Student: How does a small protein grip a surface where lysines and arginines, which like to stay in water, surround small alanines and patches of hydrophobic side chains?

Tutor: That is the problem at this largely helical site on an integrase from Caballeronia. A binder has to cover the nonpolar parts while giving nearby charged and polar groups suitable partners. Every structure and outcome here is computed, and none is measured.

Student: The target sequence is MLKGTVNVFEVGQRLHIVKQDMIKRRAAAAGAEGVSVVEERKIASAFYKLVQTEMGFSQATTAQYVRVYKRFADSKHRSQVEALFTAGDLALLVPFPDDELDNVVSAKEANPGMTRNQLKQRLGARKAGELVLDCRPEHSPPRP

The starting binder, our first working design, has 93 residues: MKLKLTKKEKEVFEKLIKYADEFIEAMEKGEELFELQSNVQEELMALFDSPEYQNLPDKLKDANIEFIEAVFDGNLEKMKEFLKEIKKLFKEN

Structure prediction before any mutation:
């Protein structure tokens, strides 16, 4: 690619700010009554349409960037995950608390070529290992 | 009934409902099946990024926004609620 890599967190932060600005403008117009559910849905529709028009991102891609940013913006892992993972890979990490990500982040640093499937396997095994300090998760296909 | 679905729109919604049901079922069976859940979530993402989905009228795509957001939040109850609404929309073609 002739262009440098897209910074996932810069994209996610920008999208988040745009969305919050649109909400803030509608809340100001609504005054003391606040923003209704109907108005929230209109804001969401307008936001995703704007992003599609301006950046070509689908609704799902946009939601992914925003969620990833919000999850990791204040995380102890922010610098590492920003440098090491794509937005799609980061989406897999979102449901895990920071303390549970230490080993996965270290593993990705040690092996930058780690595939998404390898990442999924580590996240699954980590969850099984958390319940029992054991190298084989019970929920994988039977047998080893 | 305000919306009437074309054949192409029905096909896209059928796929969406299929994958959404599979994802919800996987989540209900427990988070120990993370690989299964993530694989089905990727199928949903591919559908939402597909040209077939992108070509849907805005009104139909807007109906799915809250479901999409619930998927990324991992919010099973909202996913069920909004999928019920999507199914209702599909039945009224």
């Amino acid at each position: 690619m002739l262009k440098g890599t897209v910074n996932v967190f810069e994209v996610g932060q920008r999208l988040h700010i745009v969305k919050q600005d649109m909400i803030k403008r509608r809340a100001a117009a609504a005054g003391a009554e606040g923003v209704s559910v109907v108005e929230e849905r209109k804001i969401a529709s307008a936001f995703y349409k704007l992003v599609q028009t301006e950046m070509g991102f689908s609704q799902a891609t946009t939601a992914q960037y925003v969620r990833v940013y919000k999850r990791f913006a204040d995380s102890k892992h922010r610098s590492q995950v920003e440098a090491l993972f794509t937005a799609g890979d980061l989406a897999l990490l979102v449901p895990f608390p920071d303390d549970e990500l230490d080993n996965v982040v270290s593993a990705k640093e040690a092996n930058p070529g780690m595939t998404r499937n390898q990442l999924k396997q580590r996240l699954g095994a980590r969850k099984a290992g958390e319940l029992v300090l054991d190298c084989r998760p019970e929920h994988s296909p039977p047998r080893p | 009934m305000k919306l009437k679905l074309t054949k192409k729109e029905k096909e896209v919604f059928e796929k969406l409902i299929k994958y959404a049901d599979e994802f919800i079922e996987a989540m209900e069976k427990g988070e120990e099946l993370f690989e299964l859940q993530s694989n089905v979530q990727e199928e949903l993402m591919a559908l939402f990024d597909s040209p077939e989905y992108q070509n849907l009228p805005d009104k139909l795509k807007d109906a799915n926004i809250e479901f999409i957001e619930a998927v990324f939040d991992g919010n099973l109850e909202k996913m069920k609620e909004f999928l019920k609404e999507i199914k209702k929309l599909f039945k009224e073609n």

Trial 1 makes two changes to the binder, Asn39Phe and Ile65Phe. Asn39 hydrogen-bonds to target Lys120, and Ile65 rests against target Ala44 and Tyr48. Does the pair weaken binding?

Tutor: Yes, it is predicted to, greatly, and neither change is kept. No reliable bound arrangement emerges. Losing a hydrogen bond and adding bulk could both matter, but their effects can't be separated here.

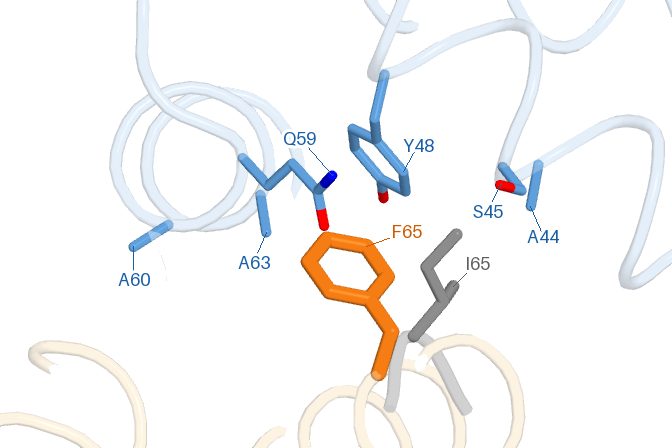
Ile65Phe near target Ala44, Tyr48 and Gln59, with the old side chain gray, the new one orange and target residues blue. Dashes in these pictures mark polar contacts in a single prediction; the text goes by what most predictions agree on, which may be fewer bonds.

Student: Trial 2 combines Asp21Glu, Phe34Tyr and Asp62Phe. Asp21 has no lasting contact, Phe34 lies against target Phe96, Lys120 and Leu123, and Asp62 hydrogen-bonds to target Ser45. Is the association less stable?

Tutor: Yes, the modelled association is less stable, so we leave these behind. The binder docks differently: Tyr34 now meets target Tyr48, Lys49, Gln52 and Gln59, while Phe62 takes the patch at Phe96 and Leu123. Glu21 stays uninvolved. A new aromatic group may have favored a competing orientation.

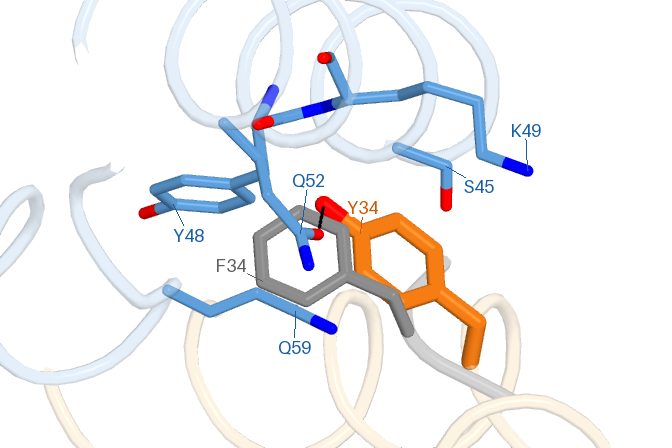
Phe34Tyr near target Tyr48, Lys49, Gln52 and Gln59, with the old binder laid onto the new pose.

Student: Trial 3 is Glu31Pro, in a loop where the glutamate only grazes target Lys127. Does it impair binding?

Tutor: No, it improves predicted binding and joins the working design. Pro31 settles against Lys127, although binder Met45 and Phe48 lose touch with target Ala60. Proline may stiffen the loop while offering a nonpolar face to the lysine's carbon chain.

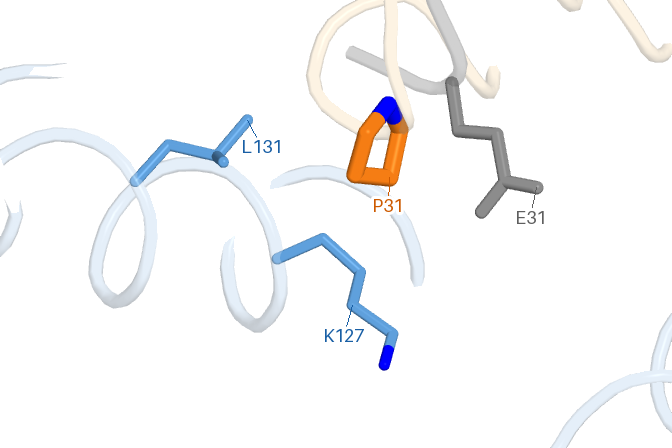
Glu31Pro beside target Lys127 and Leu131.

Student: Trial 4 pairs Phe34Met with Glu85Arg. Phe34 covers target Leu92, Phe96, Lys120 and Leu123, and Glu85 forms a salt bridge with target Arg41. How would you characterise the effect?

Tutor: Unfavorable: predicted binding suffers, and the pair is dropped. Met34 keeps those neighbors and adds target Gly124, but Arg85 puts a positive charge near Arg41. Repulsion is a plausible cause, though the methionine may contribute.

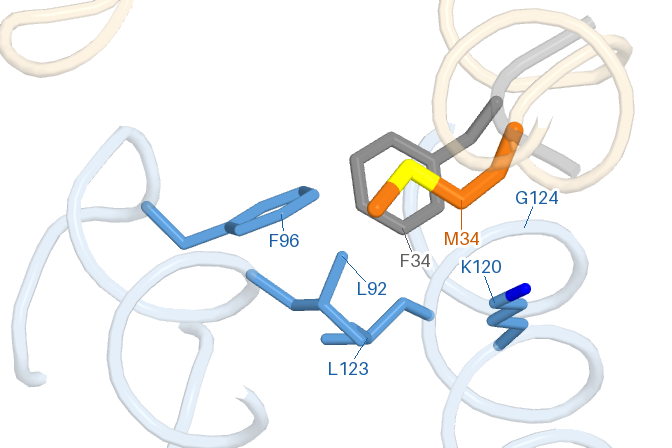
Phe34Met among target Leu92, Phe96, Lys120, Leu123 and Gly124.

Student: In trial 5, Asp62Leu replaces the aspartate that hydrogen-bonds to target Ser45. Would that be a gain or a loss?

Tutor: A large predicted loss, so Asp62 stays. Leucine touches Ser45 but cannot hydrogen-bond to its hydroxyl. Binder Lys61 also loses its backbone bond to target Gln59, and Glu35 leaves target Lys120. This spot seems to need a polar partner.

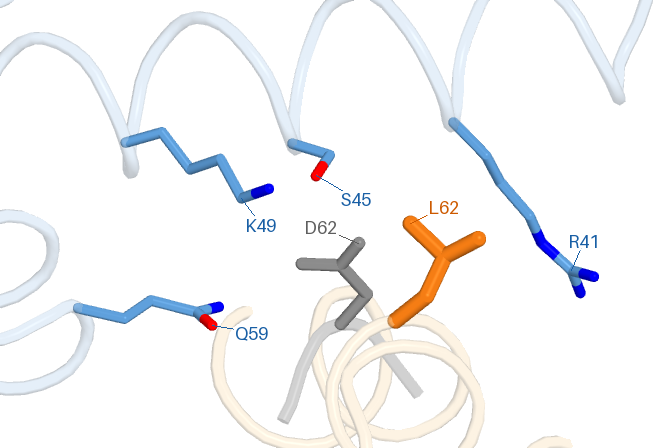
Asp62Leu near target Arg41, Ser45, Lys49 and Gln59.

Student: Trial 6 brings Lys61Asp and Phe72Leu. The backbone of Lys61 bonds to target Gln59, and Phe72 spans target Ala60, Ala63, Gln64 and Arg67. Is binding better, or not?

Tutor: Not. It is predicted to be far worse, and both are discarded. Asp61 holds no persistent contact, and Leu72 reaches only Ala63 and Arg67. Leucine may be too short to cover this surface, but either change could be responsible.

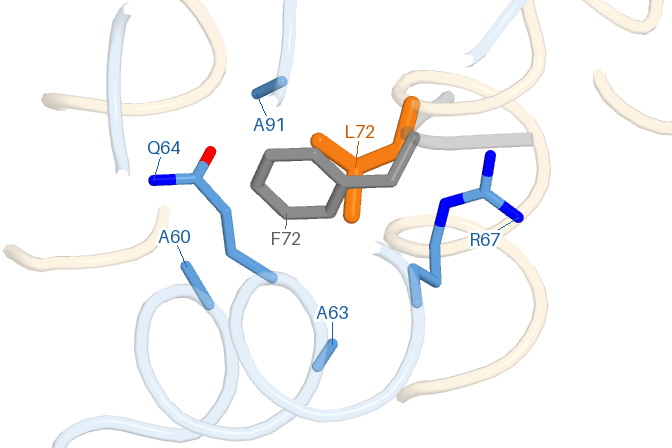
Phe72Leu near target Ala60, Ala63, Gln64 and Arg67.

Student: Trial 7 is Ile68Gln. The isoleucine sits against target Ala60. Does this weaken binding?

Tutor: Yes, sharply in the prediction, so Ile68 remains. Gln68 contacts target Gln59 instead, and binder Tyr53 and Lys61 lose their hydrogen bonds to that residue. An alanine's methyl group offers an amide nothing to bond with, which probably makes a hydrocarbon the better neighbor.

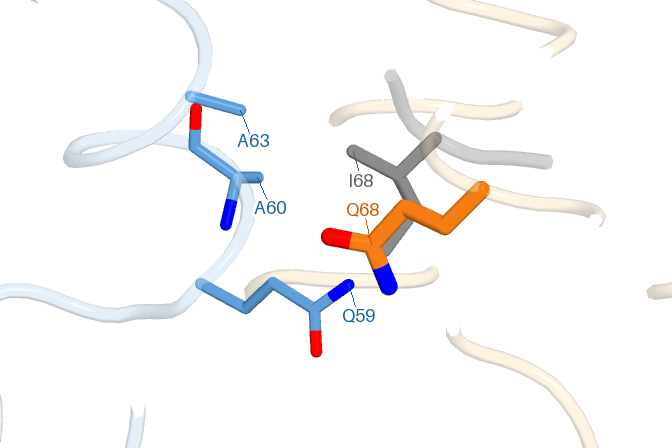
Ile68Gln beside target Gln59, Ala60 and Ala63.

Student: Trial 8 combines Ile68Val, again facing target Ala60, with Glu69Gln. Glu69 forms salt bridges with target Lys19 and Arg67 and hydrogen-bonds to Tyr48. Does the association become less stable?

Tutor: Yes, far less stable by prediction, and neither carries forward. Val68 touches Gln59 rather than Ala60, while Gln69 merely brushes Lys19 and Tyr48. Both the shorter hydrocarbon and the missing charge could contribute.

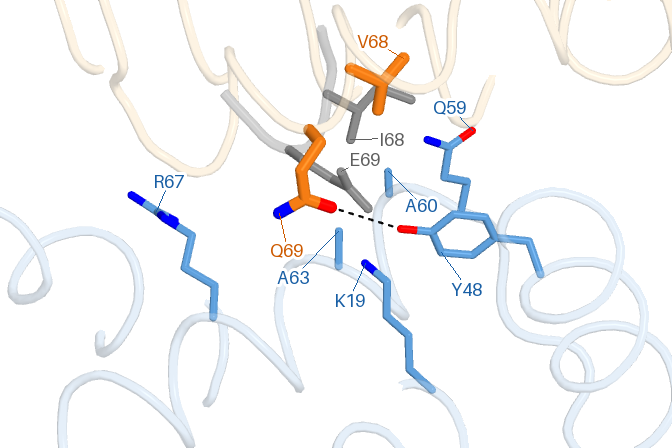
Ile68Val and Glu69Gln near target Lys19, Tyr48, Gln59, Ala60 and Arg67.

Student: Trial 9 makes Glu42Asp and Phe72Met. Glu42 pairs with target Arg116 and Lys120, and Phe72 covers target Ala60, Ala63, Gln64 and Arg67. Is binding impaired?

Tutor: No, computed binding improves, and both enter the working design. Asp42 keeps the salt bridges and Met72 keeps the ring's neighbors. Binder Met45 and Phe48 regain target Ala60, though Glu69 lets go of target Arg67. The helices may seat a little better, but neither change can claim the credit alone.

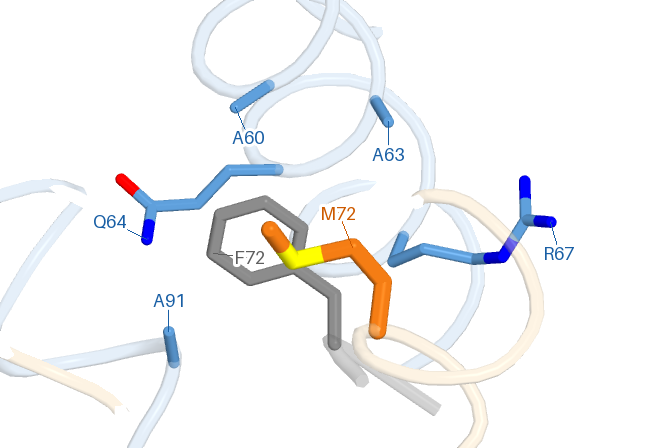
Phe72Met near target Ala60, Ala63, Gln64 and Arg67.

Student: Trial 10 has Met72Phe, Asp73Ala and Gly74Phe. Met72 covers that same stretch, Asp73 forms a salt bridge with target Arg67, and Gly74 has no regular partner. What is the effect on binding?

Tutor: Favorable: predicted binding improves, and all three are adopted. Phe72 covers the same residues, Ala73 touches Arg67 without the salt bridge, and Phe74 reaches target Val94 and Pro95. Binder Asp62 and Ile65 now engage target Gln59 in place of Tyr53 and Lys61. The added hydrophobic contact may outweigh the lost charge pair, though the changes aren't tested separately.

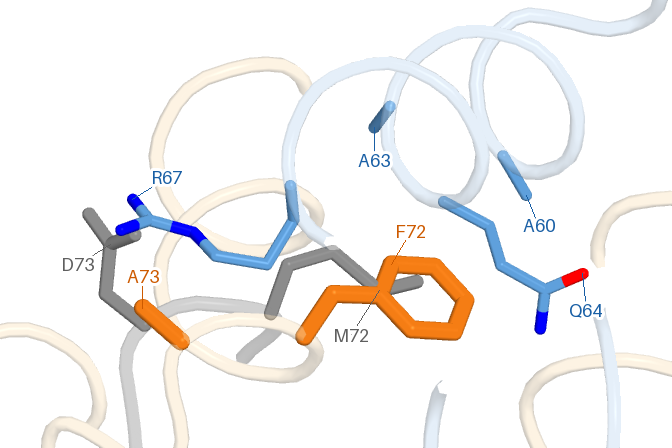
Met72Phe and Asp73Ala near target Ala60, Ala63, Gln64 and Arg67.

Student: Trial 11 combines Asp62Glu, Ile65Val and Ile68Phe. On the target, Asp62 bonds to Ser45 and Gln59, Ile65 touches Ala44, Tyr48 and Gln59, and Ile68 touches Ala60. A gain or a loss?

Tutor: A predicted loss, so the working design stands. Glu62 touches target Lys42 and Ser45 without the hydrogen bonds, Val65 trades Gln59 for Arg41, and Phe68 spreads over Tyr48, Gln59, Ala60 and Ala63. Similar chemistry in different sizes may spoil the fit, even with wider coverage.

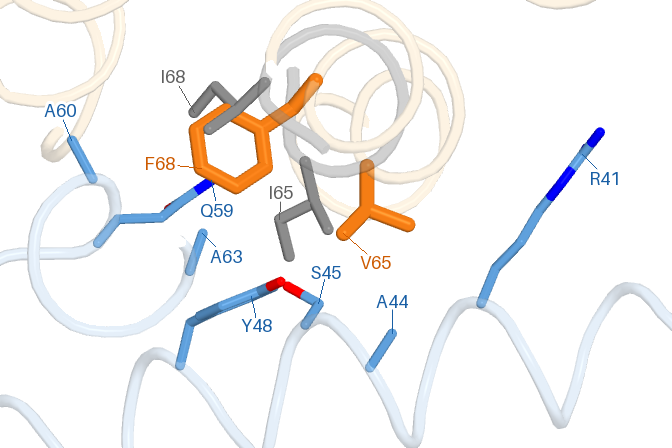
Ile65Val and Ile68Phe near target Arg41, Ala44, Tyr48, Gln59 and Ala60.

Student: Trial 12 makes Asn39Asp, Gln41Lys and Phe72Met. Asn39 bonds to target Lys120, binder Gln41 skims target Leu92, and Phe72 spans target Ala60, Ala63, Gln64 and Arg67. Is binding better afterward?

Tutor: No, it is predicted to be much worse, and none is kept. The complex can't be placed with confidence, so contacts explain nothing here. Met72 was accommodated earlier, which casts some suspicion on the other changes, though its neighbors have since changed.

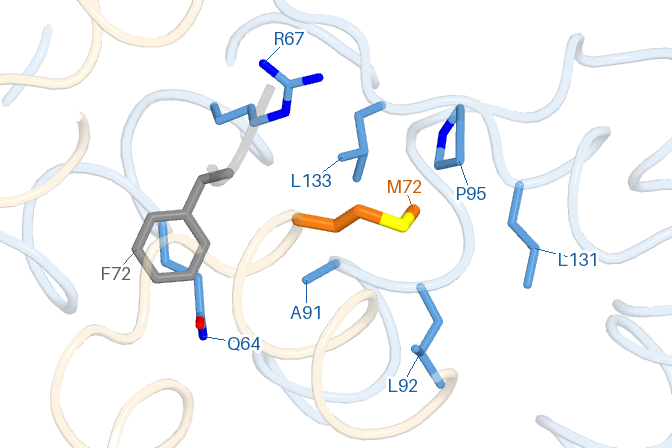
Phe72Met with target Gln64, Arg67, Ala91, Leu92 and Pro95.

Student: Trial 13 is Ile65Phe alone, replacing the isoleucine against target Ala44, Tyr48 and Gln59. Does it weaken binding?

Tutor: Yes, in the model it does, and Ile65 stays. The ring keeps Ala44 and Tyr48 but exchanges Gln59 for Arg41, and binder Asp62 loses its bond to Gln59. Since valine also lost Gln59, isoleucine's particular shape may matter more than bulk.

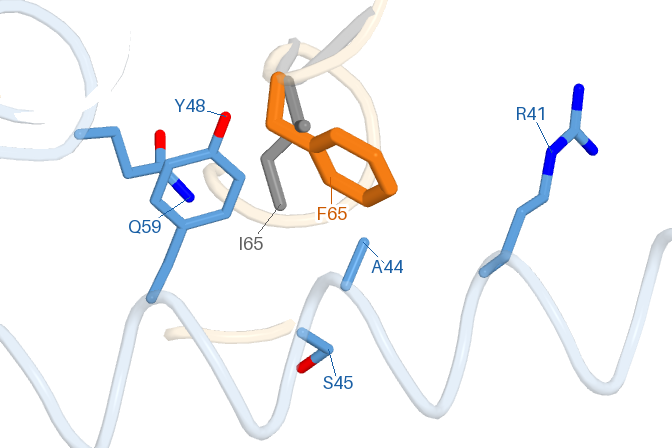
Ile65Phe near target Arg41, Ala44, Tyr48 and Gln59.

Student: Trial 14 is Ala73Leu, where the alanine touches target Arg67. Does it destabilize the association?

Tutor: Yes, the predicted association is much less stable, so Ala73 is retained. Leu73 still touches Arg67, but binder Phe74 loses target Val94 and Met45 loses target Thr61. Leucine needs more room than alanine and lacks aspartate's compensating charge, so it may nudge the binder out of place.

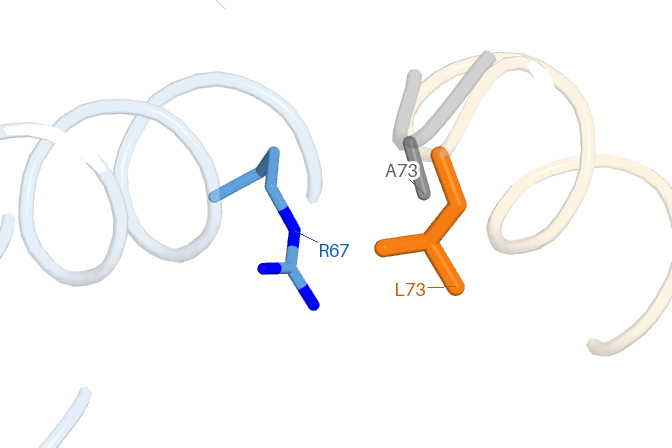
Ala73Leu beside target Arg67.

Student: Trial 15 is Glu69Ala. The glutamate pairs with target Lys19, and both touches and hydrogen-bonds to target Tyr48. Is binding impaired?

Tutor: Yes, predicted binding is impaired, and we keep Glu69. Alanine reaches neither partner, and binder Asp62 and Ile65 slip from target Gln59. The glutamate probably anchors this helix by serving the lysine and tyrosine together.

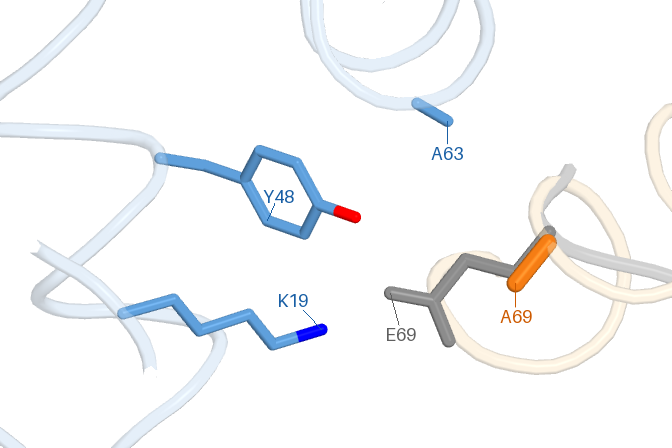
Glu69Ala near target Lys19, Tyr48 and Ala63.

Student: Trial 16 combines Lys61Tyr, Ile65Asn and Glu69Asp. On the target, Lys61 grazes Gln52 and Gln59, Ile65 meets Ala44, Tyr48 and Gln59, and Glu69 binds Lys19 and Tyr48. How would you characterise this one?

Tutor: Strongly unfavorable for predicted binding, so all are set aside. Tyr61 touches target Ser45, Lys49 and Gln59. Asn65 hydrogen-bonds to Ser45 and Gln59 but leaves Ala44, and Asp69 keeps the Tyr48 bond but loses Lys19. The new contacts apparently don't repay the lost hydrophobic cover and salt bridge.

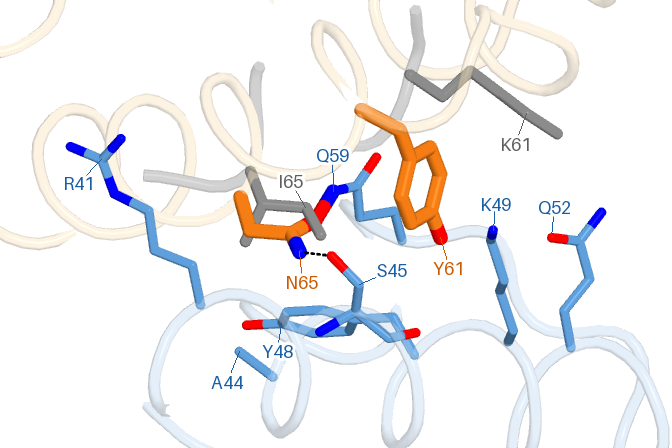
Lys61Tyr and Ile65Asn near target Ala44, Ser45, Tyr48, Lys49 and Gln59.

Student: Trial 17 makes Glu32Arg, Phe34Gln and Met45Leu. On the target, Glu32 brushes Gly124, Phe34 covers Leu92, Phe96 and Leu123, and Met45 meets Ala60 and Thr61. Would binding gain or lose?

Tutor: It is expected to lose, and these are dropped. Arg32 and Leu45 find no stable partner, and Gln34 leaves the hydrophobic patch for target Lys127. Uncovering nonpolar surface is a likely cost, though the blame can't be divided.

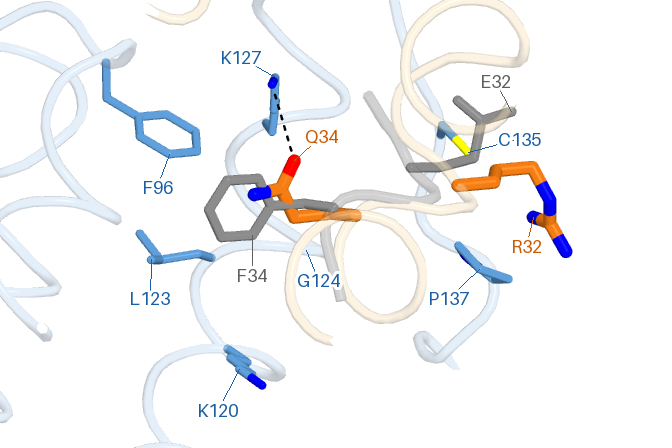
Glu32Arg and Phe34Gln near target Phe96, Leu123, Gly124 and Lys127.

Student: Trial 18 is Phe82Pro, in a helix where the ring has only a glancing contact with target Arg41. Is binding better, or not?

Tutor: Not better; it is predicted to be about the same, and the working design keeps Phe82. Pro82 makes no consistent contact, and the binder's partners for target Gln59 reshuffle. Proline can disturb a helix, but this position seems peripheral to the interface.

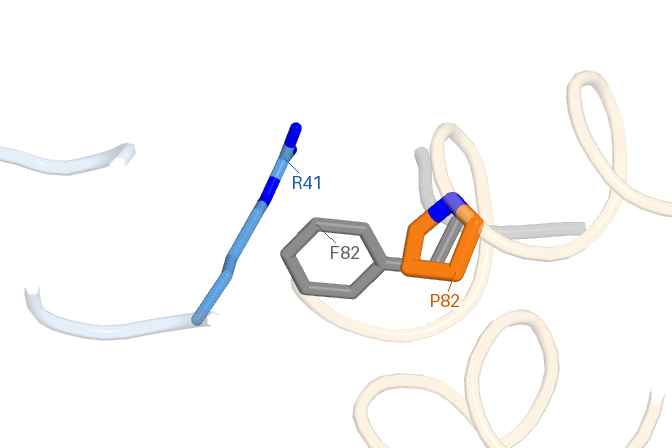
Phe82Pro near target Arg41.

Student: Which design comes out best overall?

Tutor: The one from trial 10, carrying Glu31Pro, Glu42Asp, Asp73Ala and Gly74Phe, with position 72 back at phenylalanine. Its predicted binding is far better than the start's, and its interface is modelled with confidence.

Its sequence is MKLKLTKKEKEVFEKLIKYADEFIEAMEKGPELFELQSNVQDELMALFDSPEYQNLPDKLKDANIEFIEAVFAFNLEKMKEFLKEIKKLFKEN

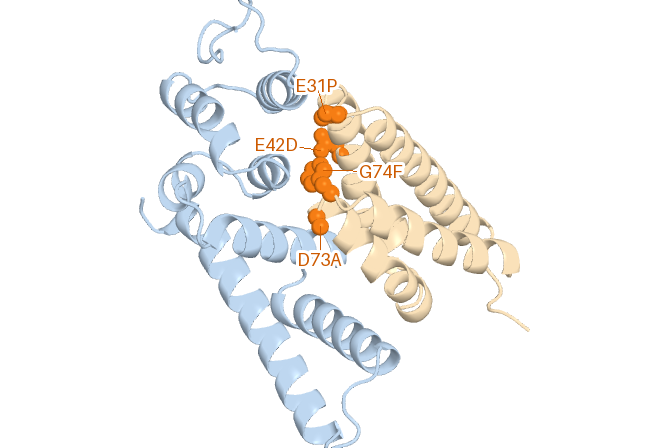
The final complex, with the target pale blue, the binder pale orange and side chains that differ from the start as orange spheres.

Student: So what does this target want from a binder?

Tutor: The predictions favor well-fitted hydrophobic groups among polar anchors. Binder Ile65 covers target Ala44 and Tyr48, Ile68 and Met45 meet target Ala60, and phenylalanine or, in one setting, methionine at 72 spans Ala60 to Arg67. Binder Phe34 covers target Leu92, Phe96 and Leu123, while Pro31 and Phe74 extend the edges to target Lys127 and to Val94 and Pro95.

For anchors, they favor binder Asp62 at target Ser45 and Gln59, Glu69 at target Lys19 and Tyr48, and Asn39 and an acid at 42 facing target Lys120, with that acid also reaching Arg116. Binder Glu66 and Glu85 pair with target Arg41.

The single changes argue against leucine at binder positions 62 or 73, phenylalanine at 65, glutamine at 68 and alanine at 69. Less certainly, the combinations argue against a positive charge near target Arg41, polar replacements at binder positions 34 and 65, and shortening Glu69 until it no longer reaches target Lys19.